# Mutational analysis of a nanobody designed against a GmrSD domain protein

The target was the GmrSD restriction endonucleases N-terminal domain-containing protein from *Bosea* sp. RAC05.

Target sequence: MDVLRDVAAGKLVPASFQRPYVWRGPDVEAFWTSITKEWPIGSILIWEPDASVDVSRVGRTRLGPIEPAGEPKGIILDGQNRLATFAWSLRMPGDPMPDLSLLSEAEREVWGSKQLFVFDTHERRARFAHEDEVMGEHLIVPAGIVHDSTKLWPFIRKREKQIDISDEAITWLDHFGKAVRSAQCTTTILDRASPADALDAFRHIARVGVPMSEQDFADAMAWALEDAPAAPSL

Starting nanobody, numbered sequentially along the chain: EVQLQASGGGLVQPGGSLRLSCAASGITSDIDLTSWYRQAPGKQREVVATIDSDDRTDYQDSVEGRFTISRDMAKNTVYLQMNSLKPEDTAVYFCNAGVLSRGKREYWGQGTQVTVSS

Predicted complex (target, then binder):
């Protein structure tokens, strides 16, 4: 579960050479369905470079809506759509949006209209909601914050001052909170790996169906390791 | 129903240490979050440290690095180890439990006084 906490803390960014976020509404719903049913959500590959690597040259500046305050701990080599979806699902009403011109087409479609992904305790389902709905007459909770009781309970206590919250709503929500905290992410960490080792790991991933071309990855790594003049593209 | 008993307060010199205890009894299996709050004279009660059922912790900036929250599941007790105490840490300290049960969802212990003075 530490990977989701690292996402929430702004410790992880996608590799600069990966395709942009491509998930749409149904993918987001499927991701959260898998979590709430306690189904595996797949493997995650993280590169934690050795100290000689300049992370700003191999990593993007954000994961979903989250921009790291300092230097990121790690770079996502596989699983960035899943982790970005979780990051988007942490947003609360009123949270700042990234500049819309910097969002991918998929990000603008799904998240750019200030949609949140929520657990709706009145309708008893997970769904998209406009952020204006969240502080209304029912307990509607951004789905991502249920992973961490220290984020969830302040939200619930704030809402209890504004609306009447039934025991049934809390019980229903707690069931999903436990599922999120127990979610199975097989996470592999390339600890202090060199760029050459990270490239080798990516090449093995490409053989099992990663969509990024080997040439695009090699070009990005060459840029990061040498005095390459071009910035990485999205 | 949950009852909380806070203890361990006292008078200590600046730079000293104290360990507060919050012992829980009753239906303690439902406790999801335990927190320490403090209230200085004339000020609002503020959260100092929290620990959840997965041992995830969070601290107020002013105490991070000096205070450590922990729990002993066998004794149903949450501790607050307070090191390098300063006069501004002087307050009544309260423990709080968040529970996910029908009915009452929040419980408070009685306060225990911590005084940091030379």
């Amino acid at each position: 579960m530490d990977v989701l906490r690292d996402v929430a803390a702004g410790k992880l960014v996608p590799a600069s050479f990966q395709r942009p976020y491509v998930w749409r509404g149904p993918d987001v719903e499927a991701f959260w369905t898998s979590i709430t049913k306690e189904w595996p959500i797949g493997s995650i590959l993280i590169w934690e470079p050795d100290a000689s690597v300049d992370v700003s040259r191999v990593g993007r500046t954000r994961l979903g809506p989250i921009e790291p305050a300092g230097e990121p701990k790690g770079i996502i080599l596989d699983g960035q759509n899943r982790l970005a979806t979780f990051a988007w699902s942490l947003r609360m009403p009123g949270d700042p949006m990234p500049d819309l011109s910097l969002l991918s087409e998929a990000e603008r479609e799904v998240w750019g209209s200030k949609q949140l992904f929520v657990f709706d305790t009145h309708e008893r389902r997970a769904r998209f909601a406009h952020e204006d709905e969240v502080m209304g007459e029912h307990l509607i909770v951004p789905a991502g914050i249920v992973h961490d009781s220290t984020k969830l309970w302040p939200f619930i206590r704030k809402r209890e001052k504004q609306i009447d919250i039934s025991d049934e709503a809390i019980t229903w929500l707690d069931h999903f909170g436990k599922a999120v905290r127990s979610a199975q992410c097989t996470t592999t960490i390339l600890d202090r790996a060199s760029p050459a080792d990270a490239l080798d790991a990516f090449r093995h991933i490409a053989r099992v169906g990663v969509p990024m071309s080997e040439q695009d990855f090699a070009d990005a790594m060459a840029w990061a390791l040498e005095d390459a003049p071009a910035a990485p593209s999205l | 129903e949950v009852q909380l008993q806070a203890s361990g307060g006292g008078l200590v010199q600046p730079g000293g240490s104290l360990r507060l205890s919050c012992a829980a009894s009753g239906i303690t299996s439902d406790i999801d979050l335990t927190s320490w709050y403090r209230q200085a004279p004339g000020k609002q009660r503020e959260v100092v440290a929290t620990i959840d059922s997965d041992d995830r912790t969070d601290y107020q900036d002013s105490v991070e690095g000096r205070f450590t929250i922990s729990r002993d599941m066998a004794k149903n007790t949450v501790y607050l180890q307070m090191n390098s105490l300063k006069p501004e840490d002087t307050a009544v300290y309260f423990c709080n439990a968040g529970v996910l049960s029908r009915g009452k969802r929040e419980y408070w212990g009685q306060g225990t006084q911590v005084t940091v003075s030379s």

All structures and effects on binding were computed with a model, and none was measured.

## 1. Leu100→Val and Arg105→Leu

Together, the CDR3 mutations Leu100→Val and Arg105→Leu caused a large predicted loss against the starting design. Leu100 had rested against target Trp153, Ile170 and Asp174, while Arg105 had contacted the same tryptophan and isoleucine and formed salt bridges with target Glu160 and Asp167. The mutant could not be placed reliably on the target. A shorter hydrophobic side chain and a lost charge were both plausible causes, but their effects could not be separated.

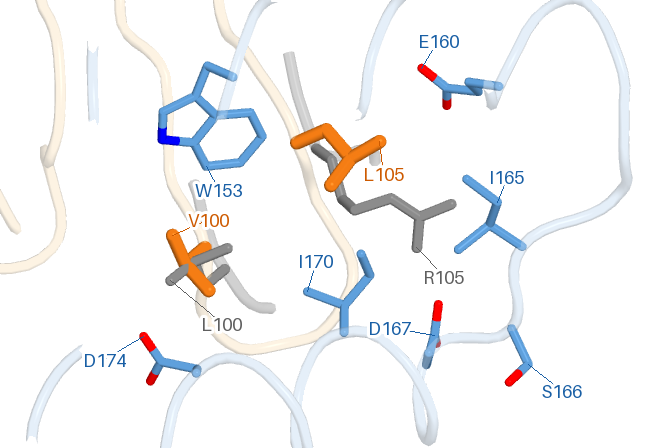
Leu100→Val and Arg105→Leu near target Trp153, Glu160, Asp167, Ile170 and Asp174, with old side chains in gray, new ones in orange and target residues in blue. Each close-up shows one of several predicted models, with close polar atoms joined by dashes; the discussion ignores those that don't recur across predictions.

## 2. Ser101→Arg

With Ser101→Arg in CDR3, predicted affinity rose, and this mutant became the current lead. Serine had made no consistent contact, and arginine only grazed target Ile170. The binder shifted, however: its Thr50 met target Thr150, its Asp52 hydrogen-bonded to the backbone of target Ser149, and its Leu100 exchanged target Ile170 for Leu152. The benefit may therefore have been indirect.

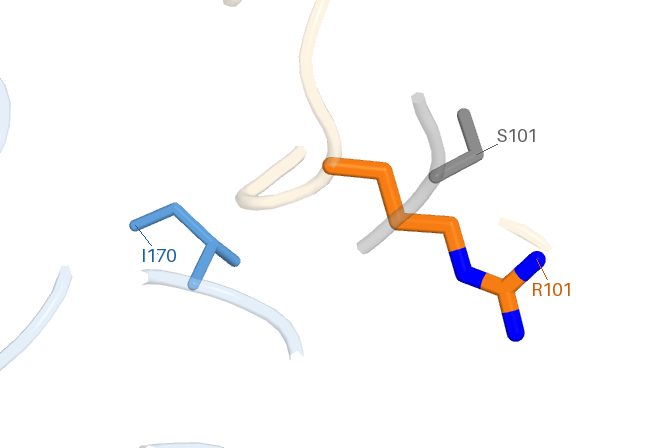
Ser101→Arg beside target Ile170.

## 3. Asp54→Leu and Arg56→Tyr

The CDR2 mutant combining Asp54→Leu and Arg56→Tyr was expected to be a weaker binder than the current lead. Asp54 had formed a salt bridge with target Arg181, and Arg56 had lain against target Arg5 and Asp148. In an altered pose, Leu54 met target Lys178 and Tyr56 met target Arg181 and Ser182. These contacts apparently did not make up for the lost salt bridge and the loss of the binder's Asp52 hydrogen bond.

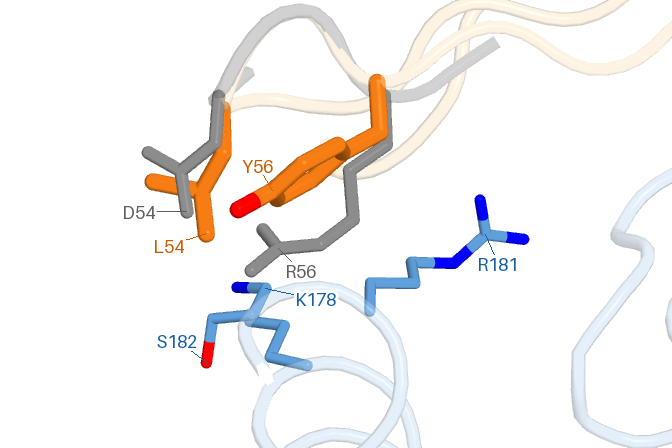
Asp54→Leu and Arg56→Tyr with target Lys178, Arg181 and Ser182, the earlier binder superimposed on the new pose.

## 4. Asp32→Asn

Asp32→Asn in CDR1 was far inferior by the score. Both side chains only brushed target Ser149, while binder Arg105 gained a salt bridge with target Asp167 and lost its packing against target Arg157. These changes did not explain so large an effect. Since asparagine is close to aspartate in size, the negative charge may have mattered.

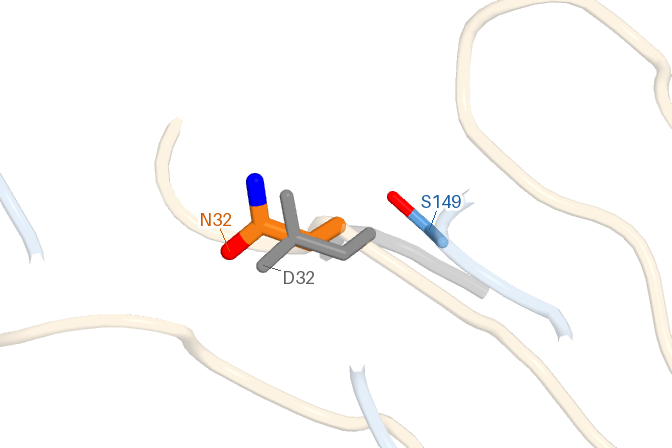
Asp32→Asn beside target Ser149.

## 5. Val99→His and Arg102→Gln

Predicted affinity fell sharply when Val99→His and Arg102→Gln were introduced into CDR3. The backbone of Val99 had hydrogen-bonded to target Trp153, which His99 scarcely reached. Neutral Gln102 lost the salt bridge that arginine had made with target Asp167. The pose also moved, separating binder Asp54 from target Arg181, so the disturbance extended beyond the mutated loop. Neither mutation could be blamed individually.

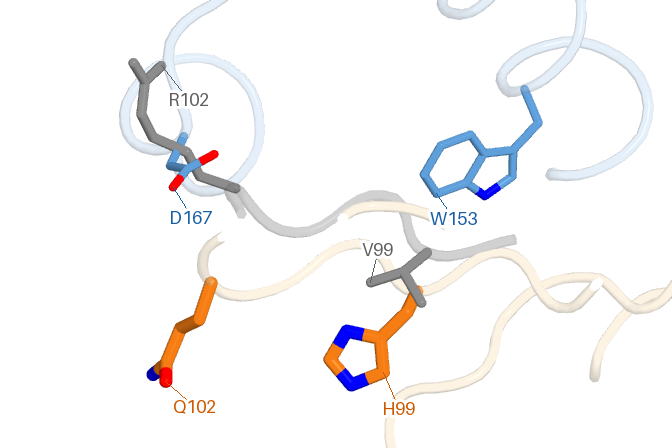
Val99→His and Arg102→Gln with target Trp153 and Asp167, the earlier binder superimposed on the new pose.

## 6. Asp54→Leu

On its own, Asp54→Leu produced a large predicted loss. Leucine still lay against target Arg181 but could not pair with its charge, and the backbone hydrogen bond to target Arg5 disappeared. Binder Asp52 again lost its bond to target Ser149. New polar contacts elsewhere did not compensate, which suggested that this site favored an acid. The milder loss in mutant 3 implied that Tyr56 had partly offset the leucine.

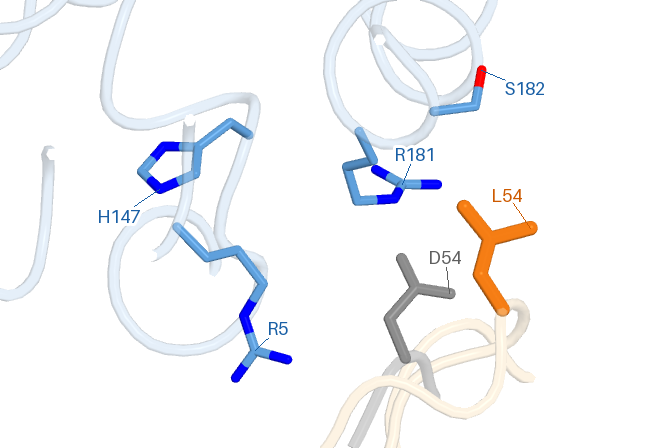
Asp54→Leu among target Arg5, His147, Arg181 and Ser182.

## 7. Asp55→Glu and Arg105→Lys

The mutant pairing Asp55→Glu in CDR2 with Arg105→Lys in CDR3 was expected to be a stronger binder, and it became the current lead, retaining Arg101. Both mutations preserved charge but reduced direct contact. Glu55 lost a marginal contact with target Arg5, and Lys105 only skimmed target Trp153, giving up arginine's salt bridge with target Glu160.

In the shifted pose, binder Lys104 paired with that glutamate, and binder Asp32 gained hydrogen bonds to target Ser149 and Trp153. This arrangement may have accounted for the gain, although neither mutation was tested alone.

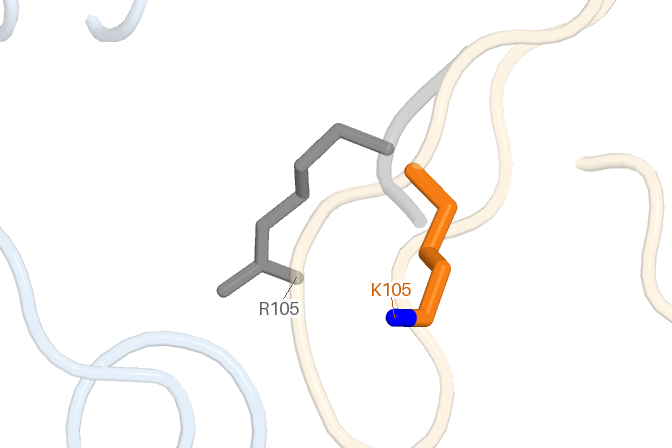
Arg105→Lys, with the earlier binder superimposed on the new pose and no target residue near enough to be drawn.

## 8. Asp52→Glu and Lys105→Ile

Combining Asp52→Glu in CDR2 with Lys105→Ile in CDR3 was expected to hurt binding severely. Asp52 had fitted against target Ser149 and Thr150 and bonded to the serine's backbone. The longer Glu52 still bonded to that serine, while Ile105 made no lasting contact. The binder moved, and its Asp32 lost its hydrogen bonds. The extra methylene may have displaced CDR2, though the removal of lysine could also have contributed.

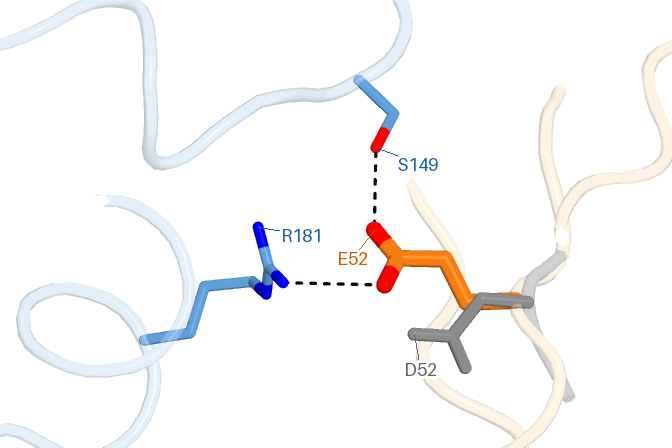
Asp52→Glu with target Ser149 and Arg181, the earlier binder superimposed on the new pose.

## 9. Ser53→Ala and Asn96→His

Ser53→Ala in CDR2 and Asn96→His in CDR3 left predicted affinity essentially unchanged and were not carried forward. Alanine lost serine's faint contact with target Arg181, and histidine, like asparagine, only just reached target Arg157. Both positions seemed peripheral enough to accept these replacements.

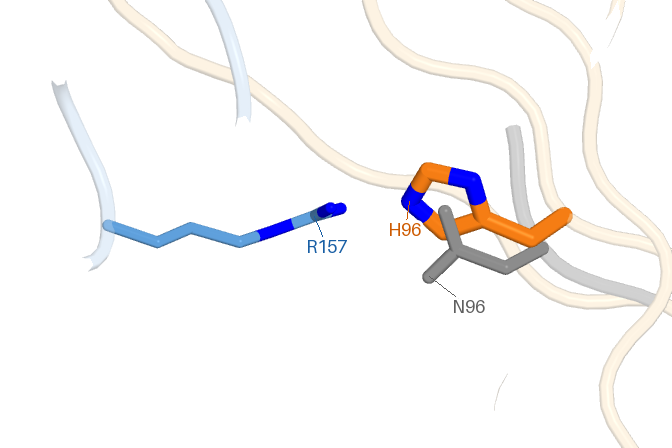
Asn96→His beside target Arg157.

## 10. Asp52→Tyr

A large predicted loss followed Asp52→Tyr in CDR2. The aspartate's close fit against target Ser149 and Thr150 gave way to a complex that could not be modelled with confidence. Together with mutant 8, this suggested that the site suited a short hydrogen-bond acceptor, even with the like charge of target Asp148 nearby.

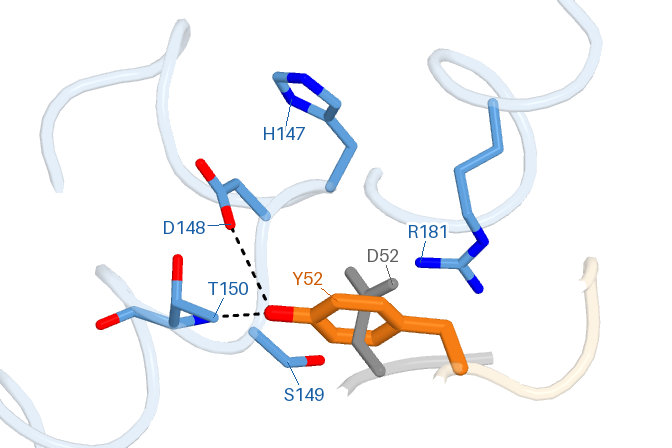
Asp52→Tyr among target His147, Asp148, Ser149, Thr150 and Arg181.

## 11. Leu100→Ile

The CDR3 mutant Leu100→Ile was markedly inferior to the current lead by the score. Both isomers contacted target Trp153, Ile170 and Asp174. Elsewhere, binder Asp32 lost its salt bridge with target Arg181, and binder Asp52 lost its bond to target Ser149. Isoleucine branches nearer the backbone, as does the valine of mutant 1, and this shape may have disturbed the fit despite similar hydrophobicity.

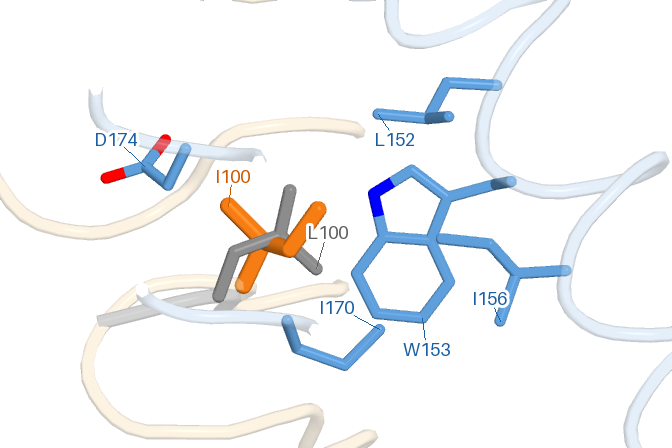
Leu100→Ile among target Leu152, Trp153, Ile156, Ile170 and Asp174.

## 12. Gly98→Arg

Gly98→Arg in CDR3 was expected to give a much weaker binder. Glycine had made glancing contact with target Trp153, and no dependable pose emerged with arginine. There may have been too little room for a long side chain, and its charge may have been repelled by target Arg157.

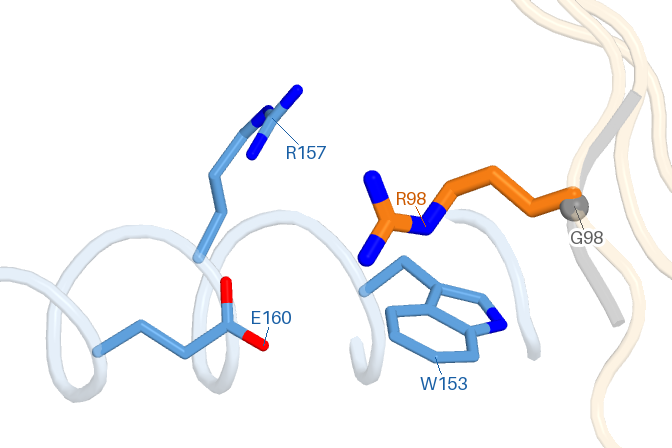
Gly98→Arg near target Trp153, Arg157 and Glu160.

## 13. Leu33→Ala and Ser53→Lys

With Leu33→Ala in CDR1 and Ser53→Lys in CDR2, predicted affinity fell steeply. Leu33 had nestled against target Ser149, Thr150 and Trp153, while Ser53 had lain at the edge of target Arg181. The mutant's placement was uncertain. Alanine removed nonpolar surface and lysine brought a positive charge near an arginine, so either could have been responsible.

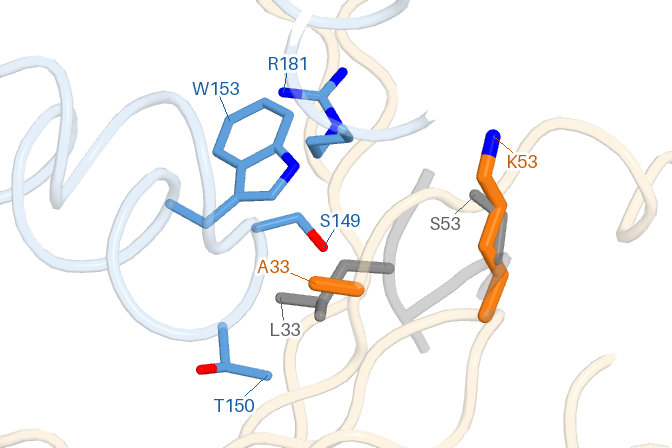
Leu33→Ala and Ser53→Lys near target Ser149, Thr150, Trp153 and Arg181.

## 14. Arg101→Leu

Arg101→Leu in CDR3 was about neutral by the score, and the current lead was kept. Arginine had lightly touched target Asp174, and leucine lightly touched both that residue and target Lys178. A positive charge thus seemed unnecessary here, consistent with an indirect benefit in mutant 2.

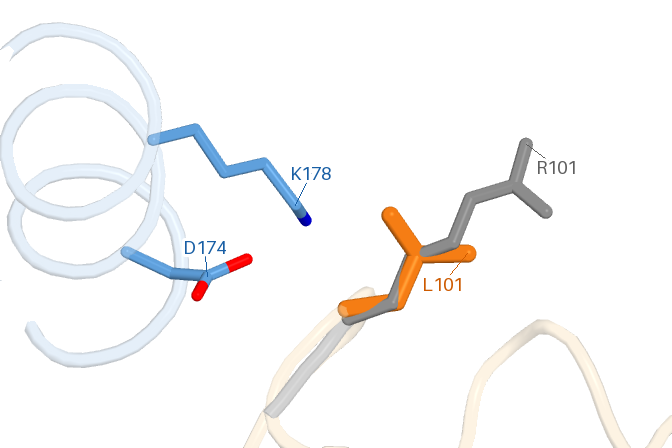
Arg101→Leu beside target Asp174 and Lys178.

## 15. Arg102→Gly

Neither a clear predicted gain nor a loss came from Arg102→Gly in CDR3, which was not adopted. The backbone hydrogen bonds from binder residues 102 and 103 to target Thr171 disappeared, leaving Gly102 in slight contact with target Asp167 and Thr171. In this lead, those bonds and the arginine side chain appeared dispensable.

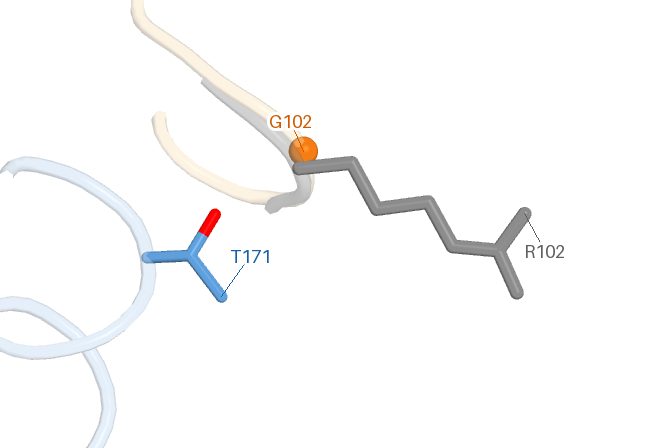
Arg102→Gly beside target Thr171.

## 16. Leu33→Gly

Leu33→Gly in CDR1 was expected to hurt binding greatly. It removed the side chain that had covered target Ser149, Thr150 and Trp153, and no reliable complex was predicted. Glycine may also have loosened the loop, but lost packing was an explanation that fitted the alanine of mutant 13 as well.

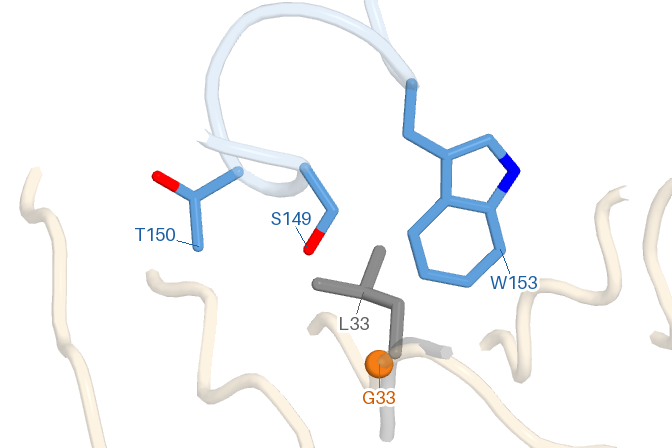
Leu33→Gly near target Ser149, Thr150 and Trp153.

## The resulting design and the target's preferences

The best design was mutant 7, which carried Asp55→Glu, Ser101→Arg and Arg105→Lys. It was far superior to the starting nanobody by the score, and its interface was predicted with confidence.

Final sequence: EVQLQASGGGLVQPGGSLRLSCAASGITSDIDLTSWYRQAPGKQREVVATIDSDERTDYQDSVEGRFTISRDMAKNTVYLQMNSLKPEDTAVYFCNAGVLRRGKKEYWGQGTQVTVSS

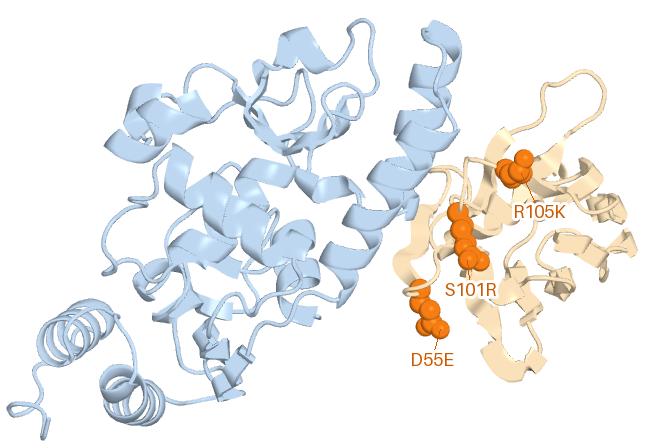
The final complex, with the target in pale blue, the binder in pale orange and the side chains of Glu55, Arg101 and Lys105 as orange spheres.

The predictions favored a binder that enclosed target Trp153 with leucines at positions 33 and 100. Around this core they favored short acidic side chains: Asp32 bonding to target Ser149, Trp153 and Arg181, Asp52 to the backbone of target Ser149, and Asp54 to target Arg181. Binder Tyr37 and Glu106 engaged target Arg157, and binder Lys104 paired with target Glu160, although these positions were never mutated.

The predicted gains came from positions that ended up at the margin of the interface, apparently by reseating the binder. Arginine and leucine served about equally at binder position 101, lysine at 105 was favored in combination with Glu55, and Gly102 or the Ala53 and His96 pair was tolerated. The predictions argued against truncating Leu33, placing a β-branched residue at 100, neutralizing Asp32 or Asp54, enlarging Asp52, or replacing Gly98 with a bulky, positively charged residue.